Designing an antibody Fv against a VOC domain-containing protein

The binder covers a patch of strands and adjoining loops on a VOC domain-containing protein. Part of this surface presents aromatic side chains, a tryptophan and a tyrosine, and another part runs from a pair of cysteines into an acidic loop.

The target sequence is: MYDHIGLRVRNLDASVRFYTAALAPLGHILCCKDETSAGLGPKGEPALWLYLDTTSTKGAAHIAFRANDHTAVARFHSEGLKAGGTDNGGAGPRADYGPTYYAAFLIDPDGNNIEAMSQ

The starting antibody Fv is: VH: QVQLQQPGAELVKPGASVKLSCKASGYTSNGDYMHWVKQRPGRGLEWIGRILLEFGIVAYNEKFKSKATLTVDKPSSTAYMALSSLTSADSAVYYCARQQPKNGFAMAYWGQGTTLTVSS VL: QAVVTQESALTTSPGETVTLTCRSSTGAVTDESYLNWVQEKPDHLFTGLIGGTSNRVPGVPARFSGSLIGDKAALTITGGQTEDEAIYFCALLYNKQYVFGGGTKLTVL

Predicted complex (target, then binder):
């Protein structure tokens, strides 16, 4: 599938706070960071890269992360809200996406639509 | 592993500009930066700046902001440092070094350096 | 303006353990200083050893280790060898700028 994703972010500390909290229930951690970049993913496997660029425009991406179960989807949403995310759809069934599709949505600090889903 | 190839020497006149190259070969990793470092006898190492190879995002040592310009040409896997308005104070060995975030942001691999001589 | 200070010279013997230090004029060295250790051998041969406090570059011998000791960063060579004779630089990151120390010349007799 995909090897990695790179995002330019206007405030690295804000994005690191958001993604670390939101993706922890999905088994992702902050693998590496300095003052201008960060890598998140499974231990030893950074695959979501955040790069500081204060001149970057508002994000327009949609990214969906796989979750192991409904609890992980719900925790993604609640922890991301606490960590500076904006609500874009609470954890629940999405029957129009599929009969077992369960998802939650957040807006990240740069305006990207971030989803966690389980089937 | 990563190998960084730099020209061995450059001879230029005061007031001119020069563009130093650093060509990478071998296996690379995501999120890498290329650093540029100046070495003069008796002055140790001076950090000039770094460039994010993926997107060309730069950070400079304040001392070098008006002297150096860092660029990257991704198709050729080559990083460049342009130095302007050269004086004898710019005579030095200039290294490129590849920093890898996966290894704790180590500056793991270094070029052999380019000896720049600014002389009339 | 940060000043990074290292011992100018140290002497050790083969098989001995030696510790090189790296200190900052701005305060204690921490994991947030984004430390680097670099080795220079004769004829300008530079090799990265450690990134961050303790992350050894692949291929660097296990006798090299990084740590924090008190307010300083430390590079420890456990069981030093004659080929470890070199100049060792540390670098610290402040306000998106790296600052190199003056380097430690290690002599192995």
């Amino acid at each position: 599938m995909y090897d990695h994703i790179g995002l330019r972010v206007r405030n690295l500390d804000a994005s690191v706070r958001f993604y670390t909290a939101a993706l922890a229930p999905l088994g992702h951690i902050l693998c590496c960071k300095d003052e201008t970049s960060a890598g998140l993913g499974p231990k030893g496997e950074p695959a979501l890269w955040l790069y500081l660029d204060t001149t970057s425009t508002k994000g327009a991406a949609h990214i969906a992360f796989r979750a192991n179960d409904h609890t992980a989807v719900a925790r993604f949403h609640s922890e991301g809200l606490k960590a500076g995310g904006t609500d874009n759809g609470g954890a629940g069934p999405r029957a129009d996406y599929g009969p077992t599709y369960y998802a939650a949505f957040l807006i990240d600090p740069d305006g990207n639509n971030i989803e966690a889903m389980s089937q | 592993q990563v190998q960084l190839q730099q020209p061995g020497a450059e001879l230029v006149k005061p007031g001119a500009s020069v563009k130093l190259s650093c060509k990478a070969s071998g296996y690379t990793s995501n999120g890498d930066y290329m650093h540029w470092v100046k070495q003069r006898p008796g002055r140790g190492l001076e950090w000039i700046g770094r460039i994010l190879l993926e997107f060309g995002i730069v950070a400079y040592n304040e001392k070098f902001k008006s002297k150096a310009t860092l660029t990257v040409d991704k198709p050729s896997s080559t990083a460049y440092m342009a130095l302007s308005s050269l004086t004898s104070a710019d005579s030095a060995v200039y290294y490129c070094a590849r920093q890898q975030p996966k290894n704790g942001f180590a500056m793991a691999y270094w070029g052999q350096g380019t000896t720049l001589t600014v002389s009339s | 303006q940060a000043v990074v200070t290292q011992e100018s010279a140290l002497t050790t013997s083969p098989g001995e353990t030696v510790t090189l230090t790296c200190r900052s004029s701005t305060g204690a060295v921490t994991d947030e200083s984004y430390l680097n250790w670099v080795q220079e051998k004769p004829d300008h041969l530079f090799t990265g050893l450690i990134g961050g406090t303790s992350n050894r570059v692949p291929g660097v011998p296990a006798r090299f280790s990084g740590s924090l000791i008190g307010d300083k960063a430390a590079l420890t060579i456990t069981g030093g060898q004659t080929e470890d004779e070199a100049i060792y630089f540390c670098a610290l990151l402040y306000n998106k700028q790296y600052v190199f120390g003056g380097g430690t010349k290690l002599t192995v007799l």

All structures and outcomes here are computed predictions, untested by experiment. Binder residues carry H: for the heavy chain or L: for the light chain, while residues without a prefix, such as W49 or H4, belong to the target. Numbering runs sequentially along each chain and follows no antibody scheme. Each step alters the working design, meaning the best one so far.

Step 1 makes the replacements H:G31I/L:K96F. H:G31, in CDR-H1, only grazes Y51, while L:K96, in CDR-L3, rests against E35 and T36 and hydrogen-bonds to E35 through its backbone. Placed in the starting design, the pair shifts predicted binding unfavorably and is dropped. No reliable bound structure emerges, so contacts cannot show whether either new side chain, or their combination, is responsible.

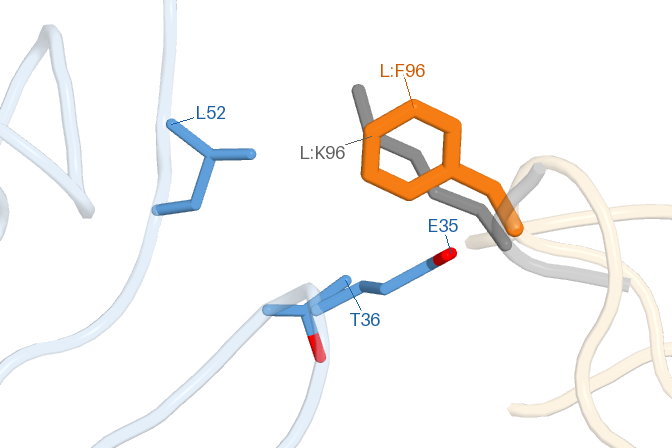
L:K96F is shown with the old side chain in gray, the new one in orange, and target residues E35, T36 and L52 in blue. Dashes in these pictures mark polar contacts in a single prediction; the discussion ignores those that don't recur across predictions.

Step 2 tries H:F105S/L:K96Q. H:F105, in CDR-H3, lies against C32, K33 and D34, and L:K96 covers E35 and T36. This variant may well bind far less tightly than the working design, according to the prediction, and is discarded. Its placement on the target is uncertain. Serine probably cannot cover the surface that a phenyl ring does, although the glutamine may contribute to the loss.

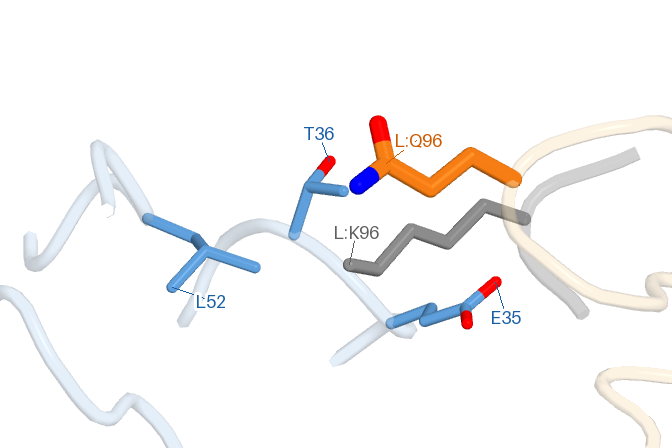
L:K96Q is shown with target residues E35, T36 and L52.

Step 3 introduces H:N30T/H:P101L. H:N30 hydrogen-bonds to D3 and H4 and leans on H4 and W49, and H:P101 also touches W49. The resulting binder is expected to grip the target much less firmly, so the working design stays. There is no dependable structure to inspect. Threonine places its polar group differently from asparagine, and losing proline frees the CDR-H3 backbone, so either could disturb the fit around W49.

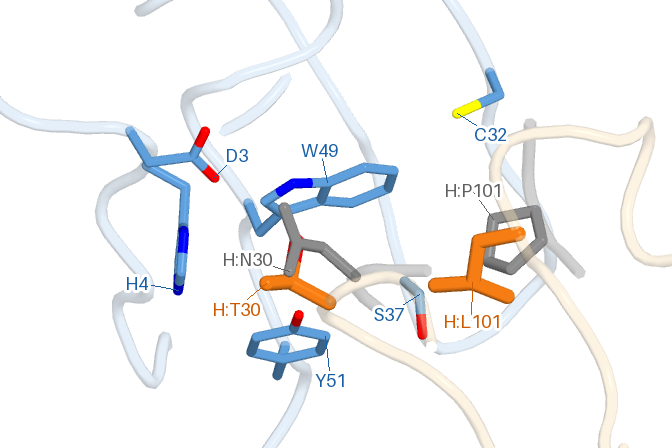
H:N30T/H:P101L is shown with target residues D3, H4, C32, S37, W49 and Y51.

Step 4 tests H:Y33W/L:L93Y. H:Y33 hydrogen-bonds to T36 and S37, and L:L93 sits against D34 and E35. The pair weakens predicted binding and is set aside. The new contacts cannot be assigned with confidence. Both side chains grow, which may crowd the acidic loop, and tryptophan lacks the hydroxyl that suits tyrosine to small polar partners.

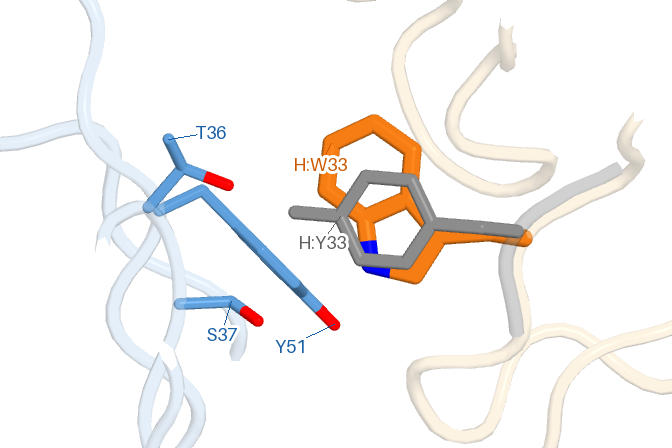
H:Y33W is shown with target residues T36, S37 and Y51.

Step 5 replaces two glycines, H:G31I/H:G104Q. The first just brushes Y51, and the second, in CDR-H3, has no lasting contact with the target. In the working design, these replacements shift predicted binding favorably, and both are carried forward. H:I31 now lies against H4 and W49, while H:Q104 touches C32 and hydrogen-bonds to the backbone of C31. Elsewhere, H:F105 reaches S37 and L:Y34 reaches E35, though H:N30 gives up its bond to D3 and its packing against H4 and W49. The likely gain comes from filling empty space with suitable chemistry, a hydrophobic group beside rings and an amide beside backbone, but the two contributions cannot be separated.

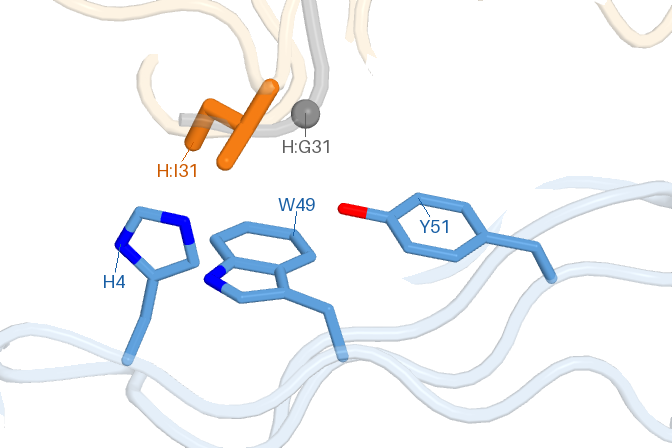
H:G31I is shown with target residues H4, W49 and Y51.

Step 6 makes H:K102N/H:F105G in CDR-H3. H:K102 lies along P46 and W49, and H:F105 spans C32, K33, D34 and S37. The modelling suggests that this variant may well bind far less tightly than the working design, and it is not kept. No trustworthy complex is obtained. Both replacements shorten side chains that touch the target, so lost packing is a plausible cause.

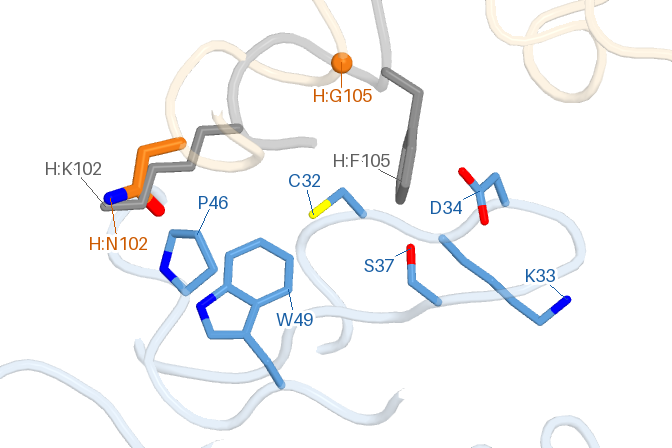
H:K102N/H:F105G is shown with target residues C32, K33, D34, S37, P46 and W49.

Step 7 tries H:R50P/L:L93S. H:R50, in CDR-H2, forms a salt bridge with D34 and a hydrogen bond to T36, while L:L93 touches D34 and E35. The pair yields a binder computed to grip about as firmly as the working design, which stays unchanged. H:P50 makes no persistent contact, and L:S93 hydrogen-bonds to E35. That new bond may offset the loss, or the salt bridge may be worth little once the cost of stripping water from its charges is paid.

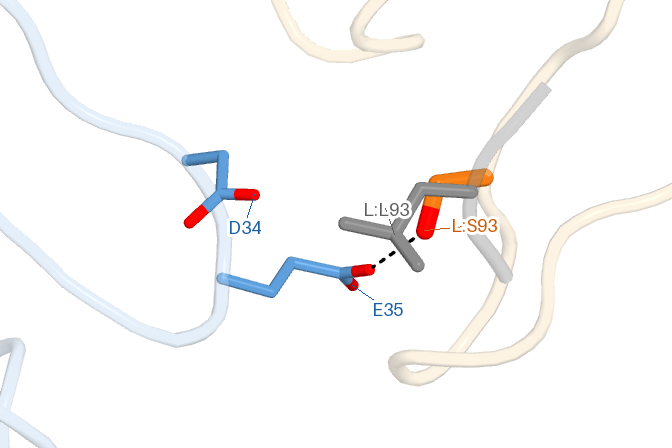
L:L93S is shown with target residues D34 and E35.

Step 8 puts H:R50Y/L:L93I at the same positions, again removing the arginine that holds D34 and T36 and the leucine beside D34 and E35. This greatly weakens predicted binding and is rejected. The binding arrangement is unresolved, but step 7 suggests that losing arginine is not a sufficient explanation. A bulky ring or a side chain branched near the backbone may fit poorly against this loop.

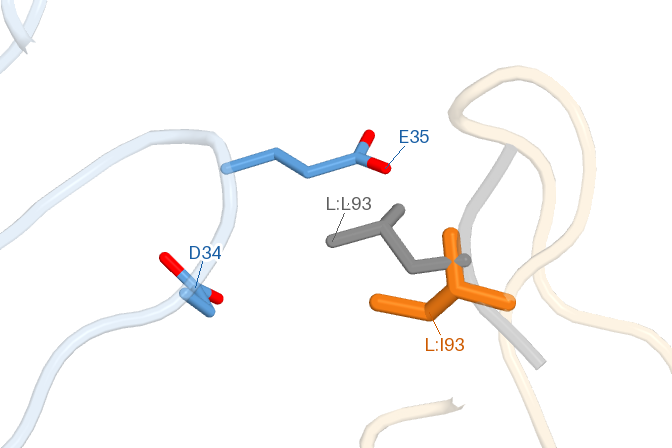
L:L93I is shown with target residues D34 and E35.

Step 9 introduces H:I31L/H:F105I. H:I31 rests on H4 and W49, and H:F105 on C32, K33, D34 and S37. Placed in the working design, the pair shifts modelled binding very unfavorably and is dropped. The variant has no convincing position on the target. Both sites remain hydrophobic, which suggests that shape matters at one or both.

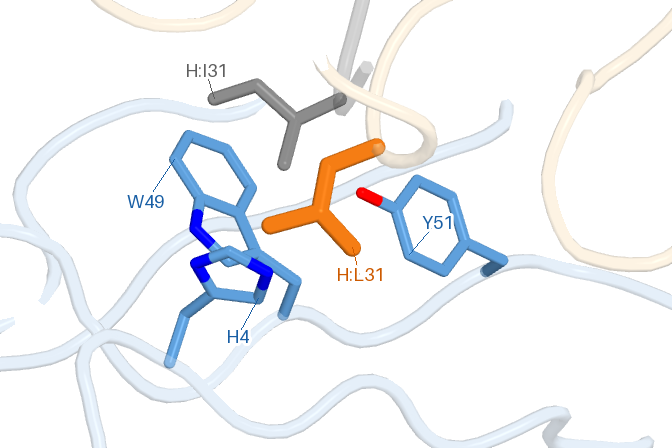
H:I31L is shown with target residues H4, W49 and Y51.

Step 10 tests H:P101L/H:Q104G. H:P101 touches W49, while H:Q104 meets C32 and bonds to the C31 backbone. By prediction, this variant may well bind less tightly than the working design, so it is left behind. H:L101 reaches both W49 and Y51, but H:G104 no longer engages the target. Hydrogen bonds appear between the H:I31 backbone and Y51 and between L:Y34 and the K33 backbone. Meanwhile, H:Y33 loses its bond to T36 and its packing against S37, and L:Y34 leaves E35. The losses along this stretch of the target seem to outweigh the gains.

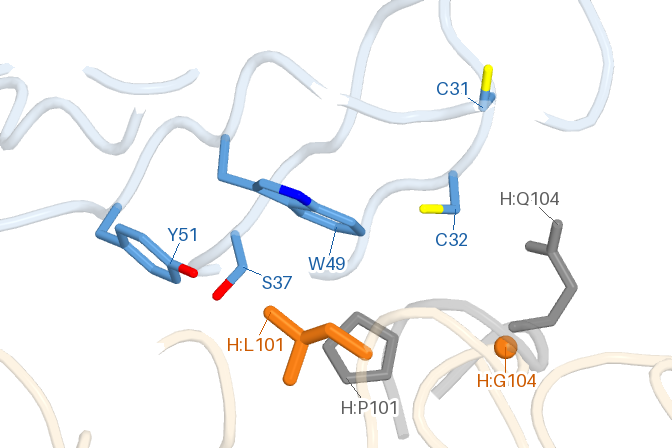
H:P101L/H:Q104G is shown with target residues C31, C32, S37, W49 and Y51.

Step 11 makes H:L52P/H:E54L in CDR-H2. H:L52 lies against Y51, and H:E54 has no stable partner on the target. The new binder is predicted to grip more firmly and becomes the working design. H:P52 keeps the contact with Y51, H:L54 joins it, and the H:I31 backbone gains a hydrogen bond to the same tyrosine. Leucine probably suits the aromatic surface better than a charged glutamate does, and proline may steady the loop, though neither is tested alone.

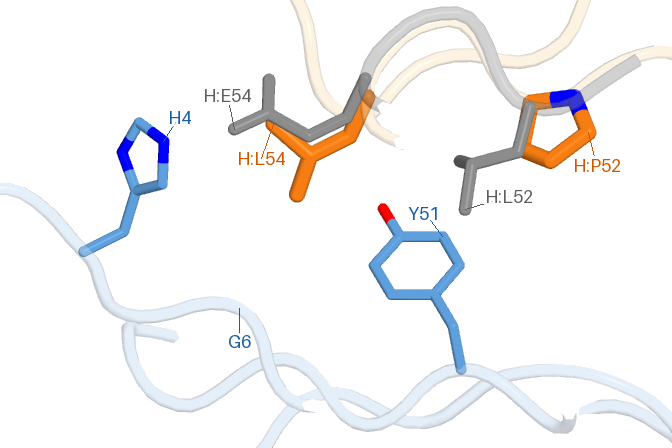
H:L52P/H:E54L is shown with target residues H4, G6 and Y51.

Step 12 tries H:I31P/H:Q104G. H:I31 now touches W49 and bonds through its backbone to Y51, while H:Q104 engages C31 and C32. The pair sharply weakens computed binding and is discarded. No reliable structure shows why. Proline restricts the backbone and lacks an amide hydrogen, so it could disrupt the fit at Y51, and glycine again removes the side chain that reaches C31.

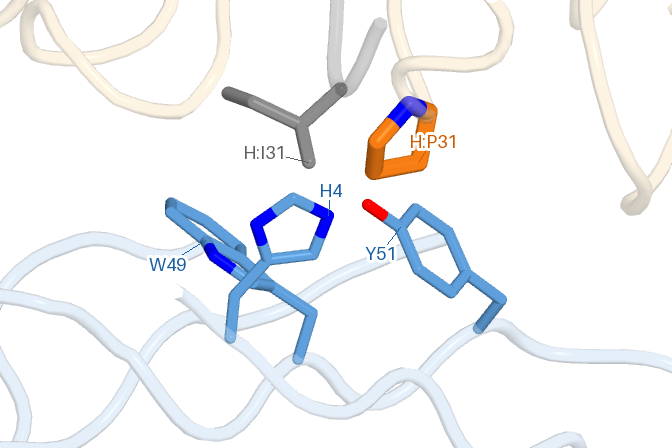
H:I31P is shown with target residues H4, W49 and Y51.

Step 13 introduces H:N103I/L:K96F. H:N103 makes no consistent target contact, and L:K96 still rests on E35 and T36 with its backbone bonded to E35. In the working design, the pair shifts predicted binding favorably, and both replacements are kept. H:I103 also lacks a steady partner, whereas L:F96 preserves the lysine's contacts and adds the target's L52. This extra hydrophobic packing may explain the gain, although H:I103 could act indirectly. H:G31I and L:K96F, which fare poorly together in step 1, now coexist, so their value appears to depend on the surrounding residues.

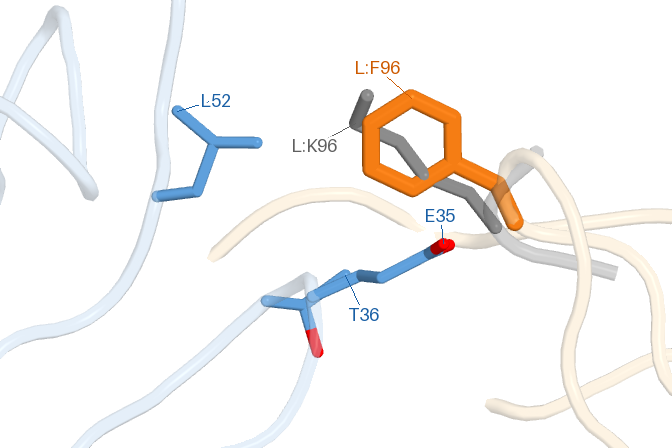
L:K96F is shown with target residues E35, T36 and L52.

Step 14 tests H:I31L/L:F96V. H:I31 contacts W49 and Y51, and L:F96 covers E35, T36 and L52. The prediction is that this variant may well bind far less tightly than the working design, and it is not adopted. H:L31 keeps the isoleucine's contacts and adds H4, but L:V96 touches only T36 and loses the backbone bond to E35. H:N30 also loses its bond to H4, and H:P52 its contact with Y51. Valine is probably too short to span this site, while the leucine may unsettle its neighbors.

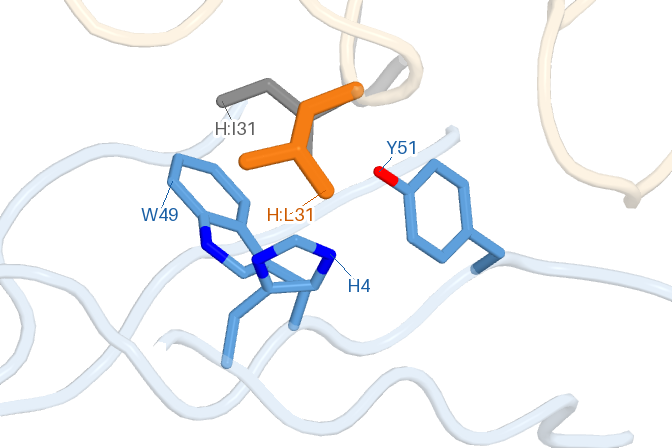
H:I31L is shown with target residues H4, W49 and Y51.

The best design overall is the one from step 13, carrying H:G31I/H:L52P/H:E54L/H:N103I/H:G104Q/L:K96F. It is predicted to bind far better than the start, and its interface is modelled with confidence.

Its sequence is: VH: QVQLQQPGAELVKPGASVKLSCKASGYTSNIDYMHWVKQRPGRGLEWIGRIPLLFGIVAYNEKFKSKATLTVDKPSSTAYMALSSLTSADSAVYYCARQQPKIQFAMAYWGQGTTLTVSS VL: QAVVTQESALTTSPGETVTLTCRSSTGAVTDESYLNWVQEKPDHLFTGLIGGTSNRVPGVPARFSGSLIGDKAALTITGGQTEDEAIYFCALLYNFQYVFGGGTKLTVL

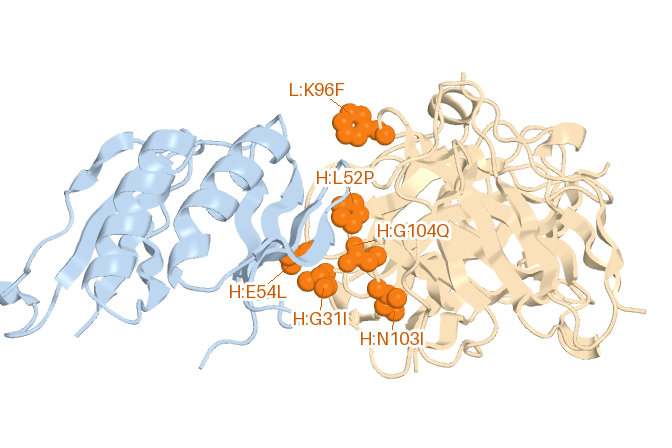
The whole final complex is shown with the target in pale blue, the binder in pale orange, and the side chains that differ from the start as orange spheres.

Against this target, the predictions favor nonpolar cover for the aromatic patch, with H:I31, H:P101 and the long side chain of H:K102 on W49, and H:P52, H:L54 and H:F55 on Y51. Along the cysteine-bearing strand, they favor a hydrogen-bonding side chain such as H:Q104 that reaches the C31 backbone, and the aromatic ring of H:F105 across C32, K33 and D34. At the acidic loop, the preferred design has H:Y33 bonded to T36 and S37, and the large ring of L:F96 extending from E35 and T36 to L52. The salt bridge from H:R50 to D34 appears dispensable, at least when proline replaces it alongside L:S93.

Because the replacements all come in pairs, advice about any single position remains an inference. The predictions disfavor designs that remove the ring of H:F105, return H:Q104 to glycine, exchange H:I31 for leucine or proline, put leucine in place of H:P101, or shorten L:F96 to valine. They also disfavor the pairs that put bulkier rings in place of H:Y33, H:R50 or L:L93. Overall, they favor hydrophobic side chains whose shape fits the local surface while the hydrogen bonds around the acidic loop are largely preserved.